Q: The target is a polymerase beta nucleotidyltransferase domain-containing protein from Campylobacterota.

Target sequence: MKKKLIEILGADDNVQFAYLFGSYADDSFTEKSDVDIAVYLYDHSFDAKISLHHTLEKALYKDVDMVCLNEVKNIYLLENILNNGILMKDHEDRDFFEVKKQHEIIDFKNFKRYIDAA

Starting antibody Fv, numbered sequentially along each chain: VH: QVQLVQSGAEVKKPGASVKVSCKASGYTFTSQPLHWVRQAPGQGLEWMGRIMPDEGLTKYAPRLQDRVTMTRDTSTSTVYMELSSLRSEDTAVYYCARFEVPPGPTFAYWGQGTTVTVSS VL: DVVMTQSPLSLPVTLGQPASISCKSSQSLLKSNSKTSLNWFQQRPGQSPRRLIYEASNRFSGVPDRFSGSGSGTDFTLKISRVEAEDVGVYYCMQNYGSPYTFGQGTRLEIK

Predicted starting complex, target first:
């Protein structure tokens, strides 16, 4: 699974960096589990996302839940991917992306802690 | 219809800066990268860099990275390229171009170009 | 940087005759997915560049079938089977194998 995924993602010019997360990342998967993959794409148009999703499902013979990191708004999902995901492909922009997003996560949690204390 | 409409021609003195705009329409602005390519008189095309409009992440050609800055404004669907410390060799037509991956990786759409003239 | 070298730089052609433009890269443009990171663009007089060919040989929609691209590795060719008056302009190859993207010097196609 992981070696095949690294090959597919490594060969795809549209994928800048990517993570495997969810049950396949922590080895809690079953035969019916979706493969949870987070990608940061160069082109994340609707057609580009559909094309990549189709390629992944065909190559893995599994249902894929593909998250587009370019578009993620859910702070807890983003935190899980960044902290618990397995890096499948790297890119020079990844460090800058992670630093920016970790700051956003911290700011959200501080705001929520402030609201909850009120 | 996808359109990239650039700001008008500029005349600058050596040492000044220029800021060229590129307004995108007809697609989701944040979904695809915008690049800048320039063409000096008597020379070919030179890639200057690109910006990812979603997060504002940039990559610049090494020859220009000390003088070029690219920014975007998502509320107006506009990308900006600023070139500082202008020299006569910066005289060129500056294009913005949208890169797309399917059906194949290329510059699919180009702006009309912005002429920048650097002279005393 | 990958250097892209075009020849000829000037190409006068008789209407209705074929034209051939060479582009050579300083390194292979073949990626691990077996696709070749080579594009061709056309720039008509007074106009912005426009796309013709991607991945060395694939025409974009709206590009006449008299245009064809071939080659792999480091050697590439753009052919026009029968030159028409509208084909006048400058032709560029470009690599997008790696940053910075680089263009050939251009080939100026003119009608004799």
């Amino acid at each position: 699974m992981k070696k095949k995924l690294i090959e597919i993602l490594g060969a795809d010019d549209n994928v800048q960096f990517a993570y495997l997360f969810g049950s396949y990342a922590d080895d809690s998967f079953t035969e019916k589990s979706d493969v949870d993959i987070a990608v940061y794409l160069y082109d994340h148009s609707f057609d580009a996302k559909i094309s990549l999703h189709h390629t992944l499902e065909k190559a893995l013979y599994k249902d894929v839940d593909m998250v587009c990191l370019n578009e993620v708004k859910n702070i807890y999902l983003l935190e899980n991917i960044l902290n618990n995901g397995i890096l499948m492909k790297d890119h020079e922009d990844r460090d800058f992306f992670e630093v920016k997003k970790q700051h956003e996560i911290i700011d959200f949690k501080n705001f929520k802690r402030y609201i909850d204390a009120a | 219809q996808v359109q990239l409409v650039q700001s008008g021609a500029e005349v600058k003195k050596p040492g000044a800066s220029v800021k060229v705009s590129c307004k995108a329409s007809g697609y989701t602005f944040t979904s695809q990268p915008l690049h800048w390519v320039r063409q000096a008189p008597g020379q070919g095309l030179e890639w200057m860099g690109r910006i990812m409009p979603d997060e504002g992440l940039t990559k610049y050609a090494p020859r220009l990275q000390d003088r070029v800055t690219m920014t975007r404004d998502t509320s107006t669907s506009t990308v900006y390229m600023e070139l500082s410390s202008l020299r006569s060799e910066d005289t060129a037509v500056y294009y913005c171009a949208r890169f797309e991956v399917p059906p194949g990786p290329t510059f699919a759409y180009w702006g009309q170009g912005t002429t920048v003239t650097v002279s005393s | 940087d990958v250097v892209m070298t075009q020849s000829p730089l000037s190409l006068p052609v008789t209407l209705g005759q074929p034209a051939s433009i060479s582009c050579k890269s300083s390194q292979s443009l073949l990626k691990s997915n077996s696709k070749t990171s080579l594009n061709w663009f056309q720039q008509r007089p007074g106009q912005s560049p426009r796309r013709l060919i991607y991945e060395a040989s694939n025409r974009f929609s709206g590009v006449p079938d008299r245009f064809s691209g071939s080659g792999s590795g480091t050697d590439f060719t753009l052919k026009i089977s029968r030159v028409e008056a509208e084909d006048v302009g400058v032709y560029y190859c470009m690599q997008n194998y790696g940053s910075p993207y680089t263009f050939g010097q251009g080939t100026r196609l003119e009608i004799k």

A: Every structure and outcome here reflects how a prediction model sees the interface, and none is a laboratory measurement.

Q: The first step is light N33→W, in CDR-L1. What happens?

A: Predicted affinity is much lower. Light N33 rests against target A11 and hydrogen bonds to its backbone, whereas the tryptophan variant cannot be placed reliably on the target. A bulky indole is probably a poor substitute for a small amide so near the target's main chain. The starting design remains the reference, the best so far, on which the next edit is made.

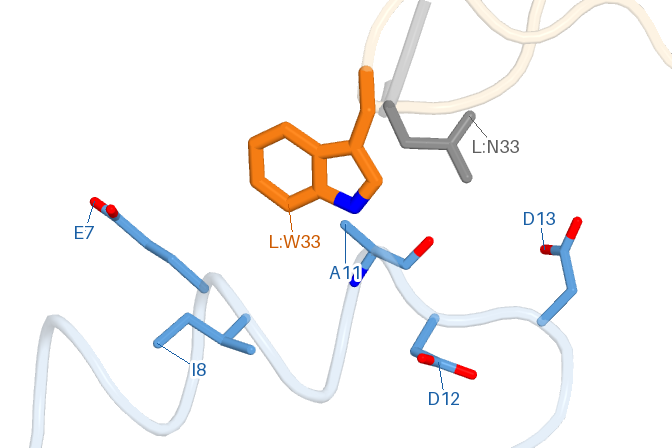
Light N33→W is overlaid on the reference pose near target A11, D12 and D13, with the old side chain gray, the new one orange and target residues blue. Here and below, any dashes link polar atoms that lie close in one sampled model; the text counts only contacts that most of the models share.

Q: What about heavy M52→I / light K31→Q, in CDR-H2 and CDR-L1?

A: This is a far poorer predicted binder. In the reference, heavy M52 lies against target Y40 and Y42, and light K31 forms a salt bridge with target D13. Glutamine cannot supply that charge, but with simultaneous edits and no dependable structure, neither can be singled out.

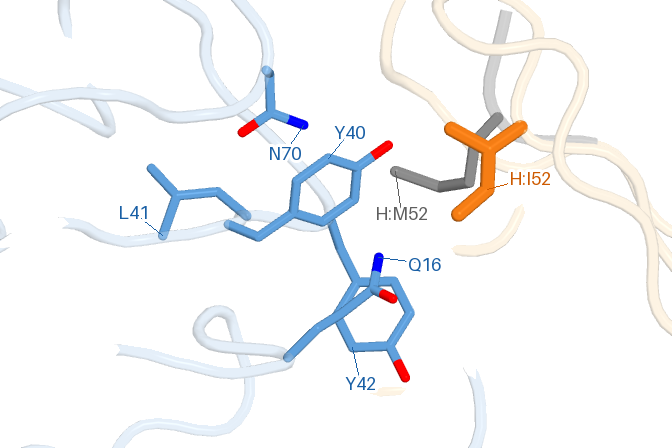
Heavy M52→I is shown with target Q16, Y40 and Y42.

Q: How does heavy E55→T / light K35→P fare, in those same loops?

A: The modelled interface deteriorates sharply, leaving no trustworthy binding geometry. Heavy E55 pairs with target K100 and K101 and touches Y40 and F97, while light K35 has no consistent partner. Threonine gives up the negative charge, and proline might distort CDR-L1, so either could contribute.

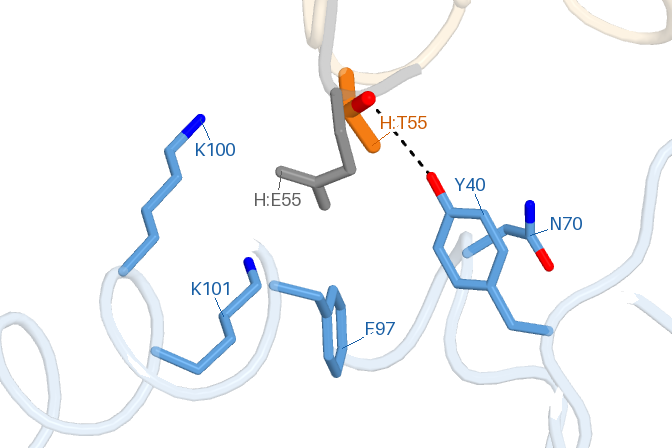
Heavy E55→T is shown near target Y40, F97, K100 and K101.

Q: And heavy L57→F, in CDR-H2?

A: Predicted affinity is higher. Leucine contacts target Y40, D93 and F96, and phenylalanine keeps these while also reaching F97. Its broad, flat ring seems to cover this aromatic patch more fully. Heavy F57 becomes part of the reference.

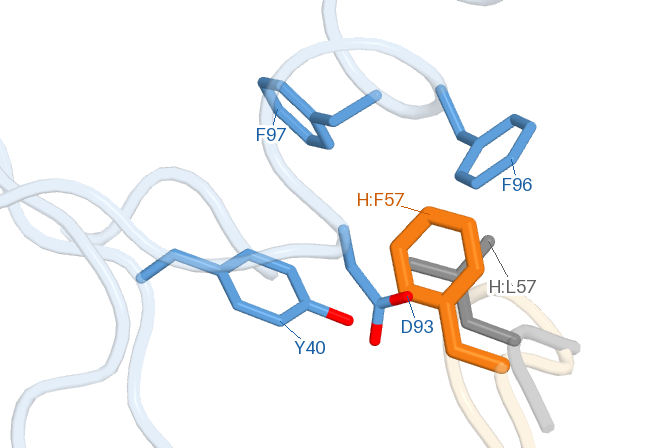
Heavy L57→F appears among target Y40, D93, F96 and F97.

Q: What does heavy M52→Q do?

A: It is predicted to be strongly deleterious. The methionine leans on target Y42 in the current reference, and with glutamine the antibody's placement becomes uncertain. The side chains are similar in length, which suggests that the trouble is a polar amide where the tyrosine ring favors a nonpolar neighbor. Methionine stays.

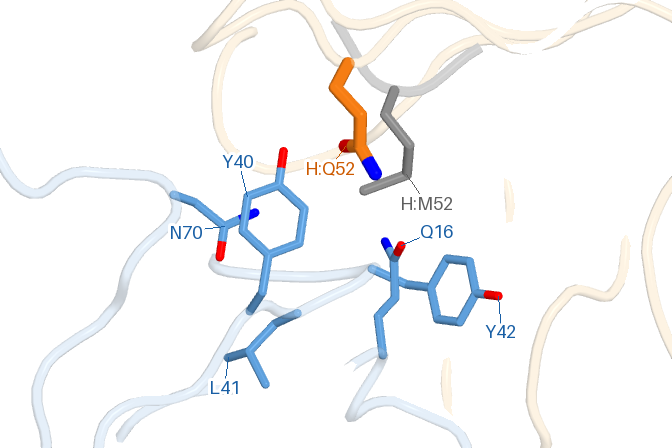
Heavy M52→Q is drawn beside target Q16, Y40 and Y42.

Q: The next step is heavy Q32→H, in CDR-H1. How does it compare?

A: The modelled interface improves, and histidine is carried forward. Glutamine hydrogen bonds to target D43 and touches both D43 and S45, while histidine simply rests against D43. Elsewhere, heavy framework residue R72 no longer sits near the similarly charged target K100. That may ease some repulsion, but the local contacts do not explain the gain.

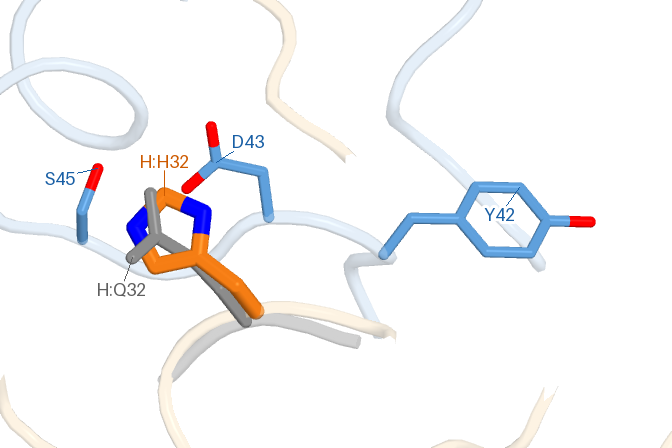
Heavy Q32→H is shown with target Y42, D43 and S45.

Q: What comes of heavy F57→I?

A: Predicted affinity is lower. Isoleucine retains target D93, F96 and F97 but loses Y40. Like charges also draw together, heavy E55 with target E104 and heavy R72 with target K100. Hydrophobicity alone apparently does not replace the shape of the ring.

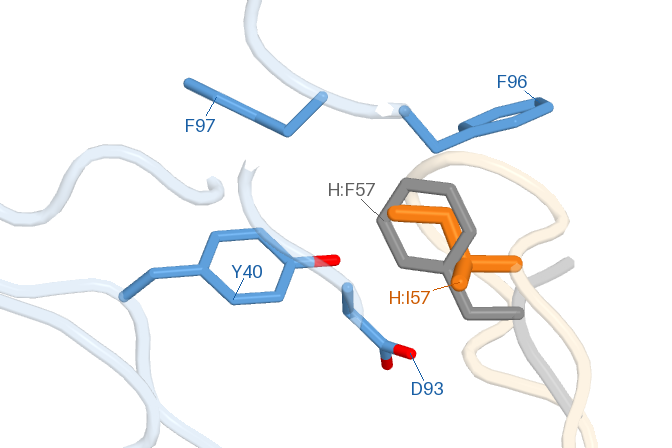
Heavy F57→I is drawn with target Y40, D93, F96 and F97.

Q: And heavy F57→L, which restores the starting residue?

A: The result is a poorer predicted binder. Leucine holds on to target Y40 and D93 but lets go of F96 and F97, and the same like charges approach each other. Each aliphatic side chain seems to cover only part of the patch that phenylalanine spans, so the reference keeps heavy F57.

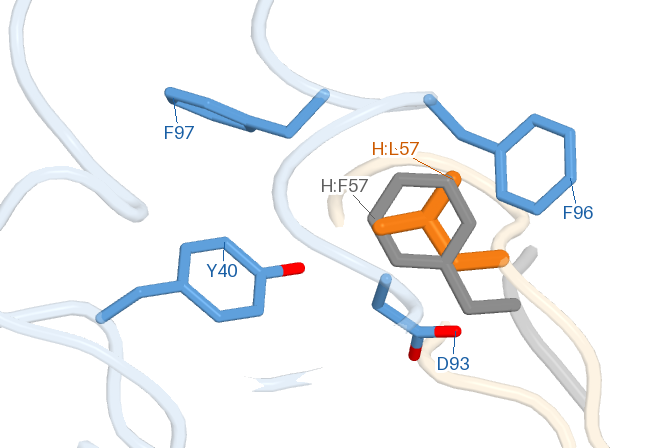
Heavy F57→L is shown against target Y40, D93, F96 and F97.

Q: What is the effect of heavy E55→D?

A: The edit is predicted to be deleterious. Glutamate forms salt bridges with target K100 and K101, whereas aspartate, a methylene shorter, reaches only K100. It gains a hydrogen bond to target Y40, but heavy M52 and D54 lose their contacts with that tyrosine. Reach appears to matter here as well as charge.

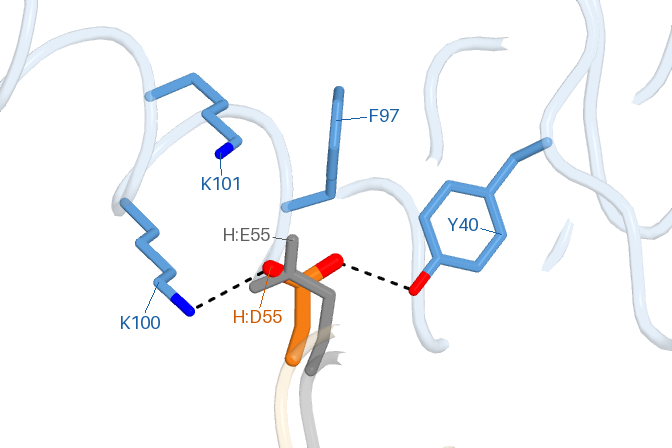
Heavy E55→D appears beside target Y40, K100 and K101.

Q: How about heavy P33→Y, in CDR-H1?

A: Predicted affinity is far lower. Proline sits against target Y42. Tyrosine keeps that contact and adds hydrogen bonds to target Q16 and D93, and other loops pick up contacts too. However, heavy M52 parts from target Y40 and Y42, and heavy D54 loses its hydrogen bond to Y40. The large ring probably crowds the neighboring CDR-H2 loop, at a cost its new bonds cannot repay.

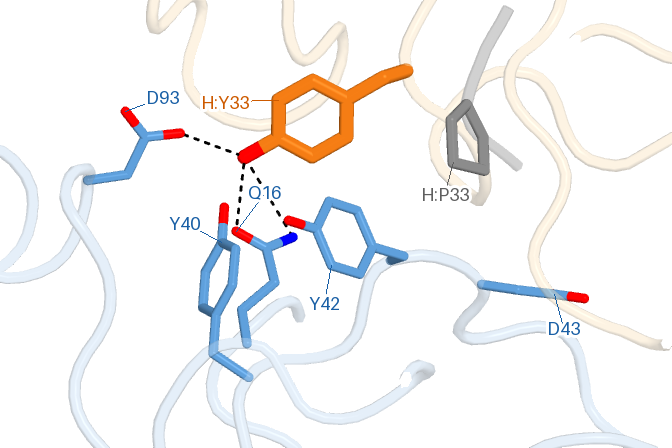
Heavy P33→Y is shown among target Q16, Y40, Y42 and D93.

Q: In CDR-H3, what follows from heavy E100→P / V101→A?

A: The modelled interface deteriorates badly. Heavy E100 only grazes target D43, but heavy V101 nestles against N14 and D43 and hydrogen bonds to D43 through its backbone. The variant has no reliable docked arrangement. Alanine would offer less surface and proline could bend the loop away from that bond, though their effects cannot be separated.

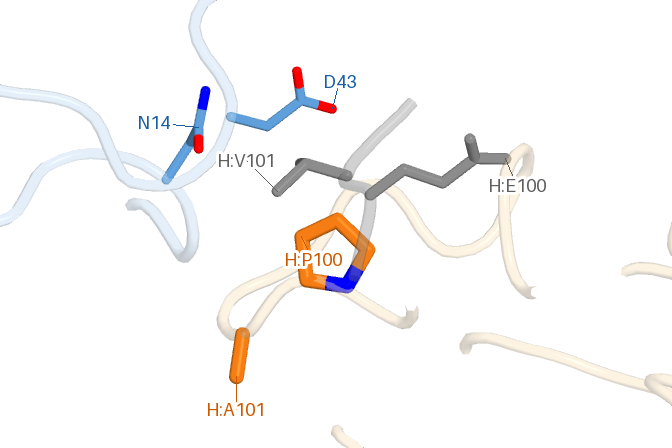
Heavy E100→P / V101→A is overlaid on the reference pose beside target N14 and D43.

Q: Where does heavy F57→K rank?

A: It is a poorer predicted binder than the reference. Lysine makes a salt bridge with target D93 and still touches F96, but gives up the ring's contacts with Y40 and F97. A charge pair seems to be worth less here than covering the aromatic surface.

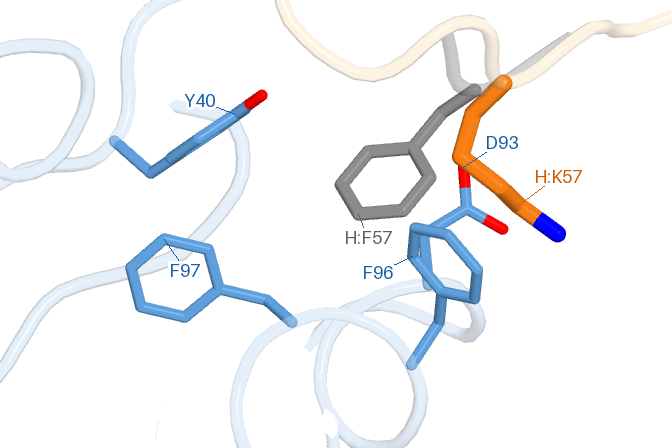
Heavy F57→K is drawn among target Y40, D93, F96 and F97.

Q: What happens with heavy R50→F, in CDR-H2?

A: Predicted affinity is lower. The arginine's salt bridge with target D93 gives way to ring packing against Y42. Heavy P105 also loses touch with target D13, although light E55 moves clear of that same acidic residue. The cost could come from the missing charge or from accommodating a rigid ring, and the contacts do not settle which.

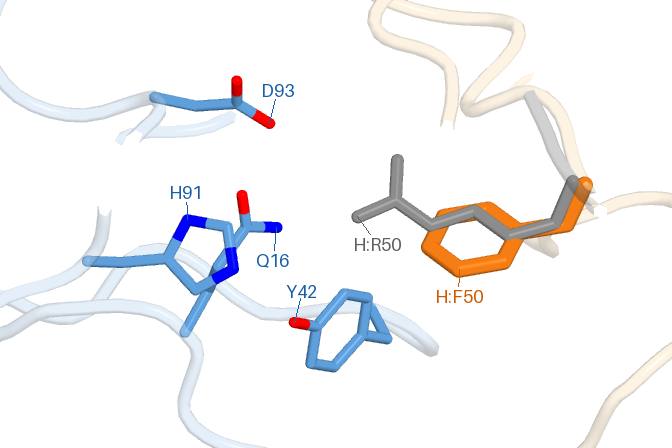
Heavy R50→F is shown near target Q16, Y42, H91 and D93.

Q: And heavy S31→G / E55→T, across CDR-H1 and CDR-H2?

A: Together they are predicted to be deleterious. Glycine preserves the main-chain hydrogen bond with target H44 but loses serine's packing there. Threonine touches and hydrogen bonds to target Y40, but the salt bridges to K100 and K101 disappear. Heavy D54 also loses its bond to target H44, and heavy F57 its contact with Y40. The missing salt bridges are a plausible cause, given the aspartate result, but glycine may share the blame.

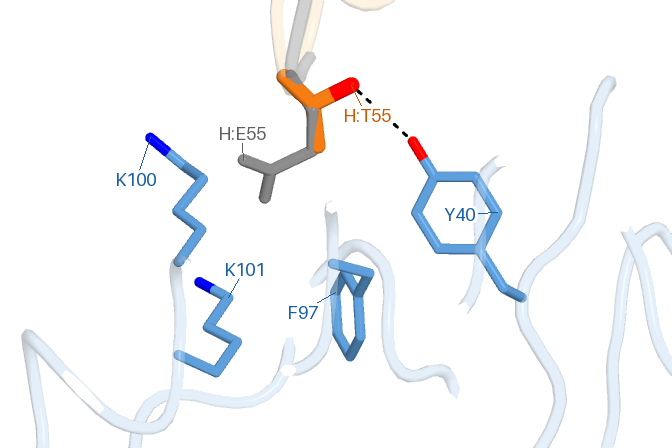
Heavy E55→T is drawn with target Y40, F97, K100 and K101.

Q: What does heavy M52→I / P102→S give, in CDR-H2 and CDR-H3?

A: This step is predicted to be roughly neutral, so the reference is unchanged. Isoleucine contacts target Y40 and Y42 as methionine does. Proline's contact with target A48 is replaced by serine lightly brushing D43 and D47. Among other shifts, heavy D54 settles against target H44 and N70, while heavy R50 loses its salt bridge. Since isoleucine is tolerated here, light K31→Q becomes the likelier culprit in the earlier pairing, though the backgrounds differ.

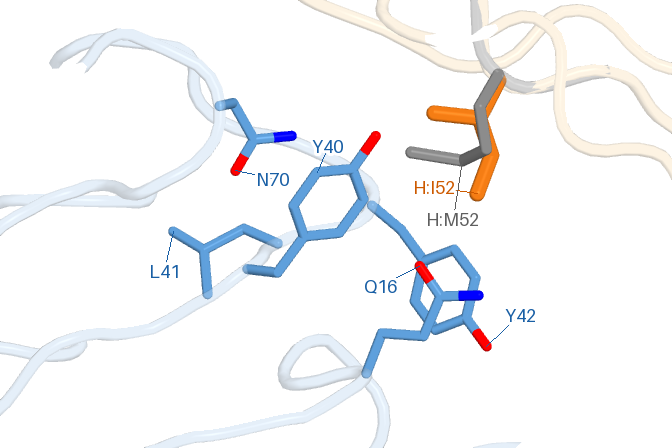
Heavy M52→I appears with target Q16, Y40, Y42 and N70.

Q: How does heavy P33→T / F107→L do, in CDR-H1 and CDR-H3?

A: It is a better predicted binder, and both edits enter the reference. Where proline rests on target Y42, threonine hydrogen bonds to that residue's backbone through both its own main chain and its hydroxyl. Proline has neither a backbone NH nor a hydroxyl to offer. Heavy M52 gains contact with target Q16, and heavy D54 packs against H44 and N70 while losing its bond to Y40. The salt bridge from heavy R50 to target D93 goes too, so it seems dispensable.

Neither heavy F107 nor L107 touches the target consistently. The threonine bonds are an attractive explanation, but an indirect effect of leucine cannot be excluded.

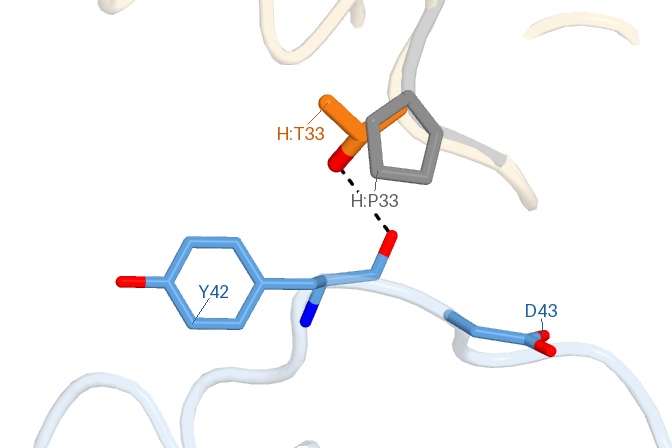
Heavy P33→T is shown beside target Y42 and D43.

Q: What about heavy D54→Y, in CDR-H2?

A: The modelled interface deteriorates. Aspartate lies against target H44 and N70 and hydrogen bonds to both. Tyrosine stays on N70, bonding to its backbone and to target K73, but abandons H44. The compact acid probably fits between H44 and N70 better than a long aromatic side chain, and it is retained.

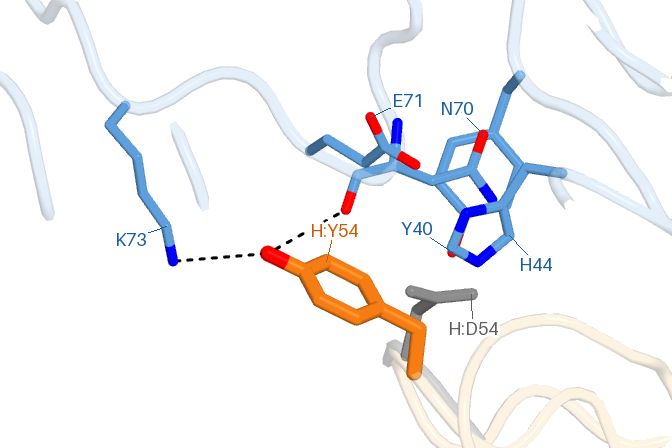
Heavy D54→Y is drawn near target H44, N70 and K73.

Q: Which design is best overall?

A: The one carrying heavy Q32→H / P33→T / L57→F / F107→L, with the light chain unchanged. Its predicted affinity is much higher than that of the starting design, and its interface is modelled with confidence.

Final sequence: VH: QVQLVQSGAEVKKPGASVKVSCKASGYTFTSHTLHWVRQAPGQGLEWMGRIMPDEGFTKYAPRLQDRVTMTRDTSTSTVYMELSSLRSEDTAVYYCARFEVPPGPTLAYWGQGTTVTVSS VL: DVVMTQSPLSLPVTLGQPASISCKSSQSLLKSNSKTSLNWFQQRPGQSPRRLIYEASNRFSGVPDRFSGSGSGTDFTLKISRVEAEDVGVYYCMQNYGSPYTFGQGTRLEIK

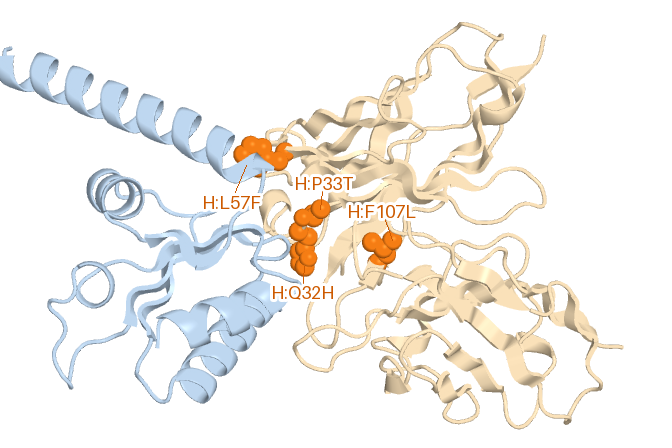
The whole final complex is shown with the target pale blue, the binder pale orange and the side chains that differ from the start as orange spheres.

Q: What does this target want from a binder?

A: The predictions favor nonpolar cover for target Y40, Y42 and the nearby F96 and F97. Phenylalanine at heavy 57 does better than leucine, isoleucine or lysine. Heavy 52 suits a hydrophobic residue, methionine or apparently isoleucine, and heavy F99 also lies against target Y42, though no edit tests it.

Along target Y42 to H44, they favor compact residues and backbone hydrogen bonds, supplied by heavy T30, S31, T33 and V101, with heavy D54 linking target H44 and N70. Histidine is preferred to glutamine at heavy 32 for unclear reasons, and the support for heavy T33 comes only in combination with L107.

Around this core, the favored designs match the target's charges. Heavy E55 is long enough to reach target K100 and K101, heavy K59 meets target E92, and light K31 meets target D13. The predictions argue against shortening or neutralizing heavy E55, putting a polar amide at heavy 52, or introducing bulky aromatics at light 33 or heavy 33, 50 and 54. A new hydrogen bond or salt bridge seems a poor bargain when it costs packing against the target's aromatic core.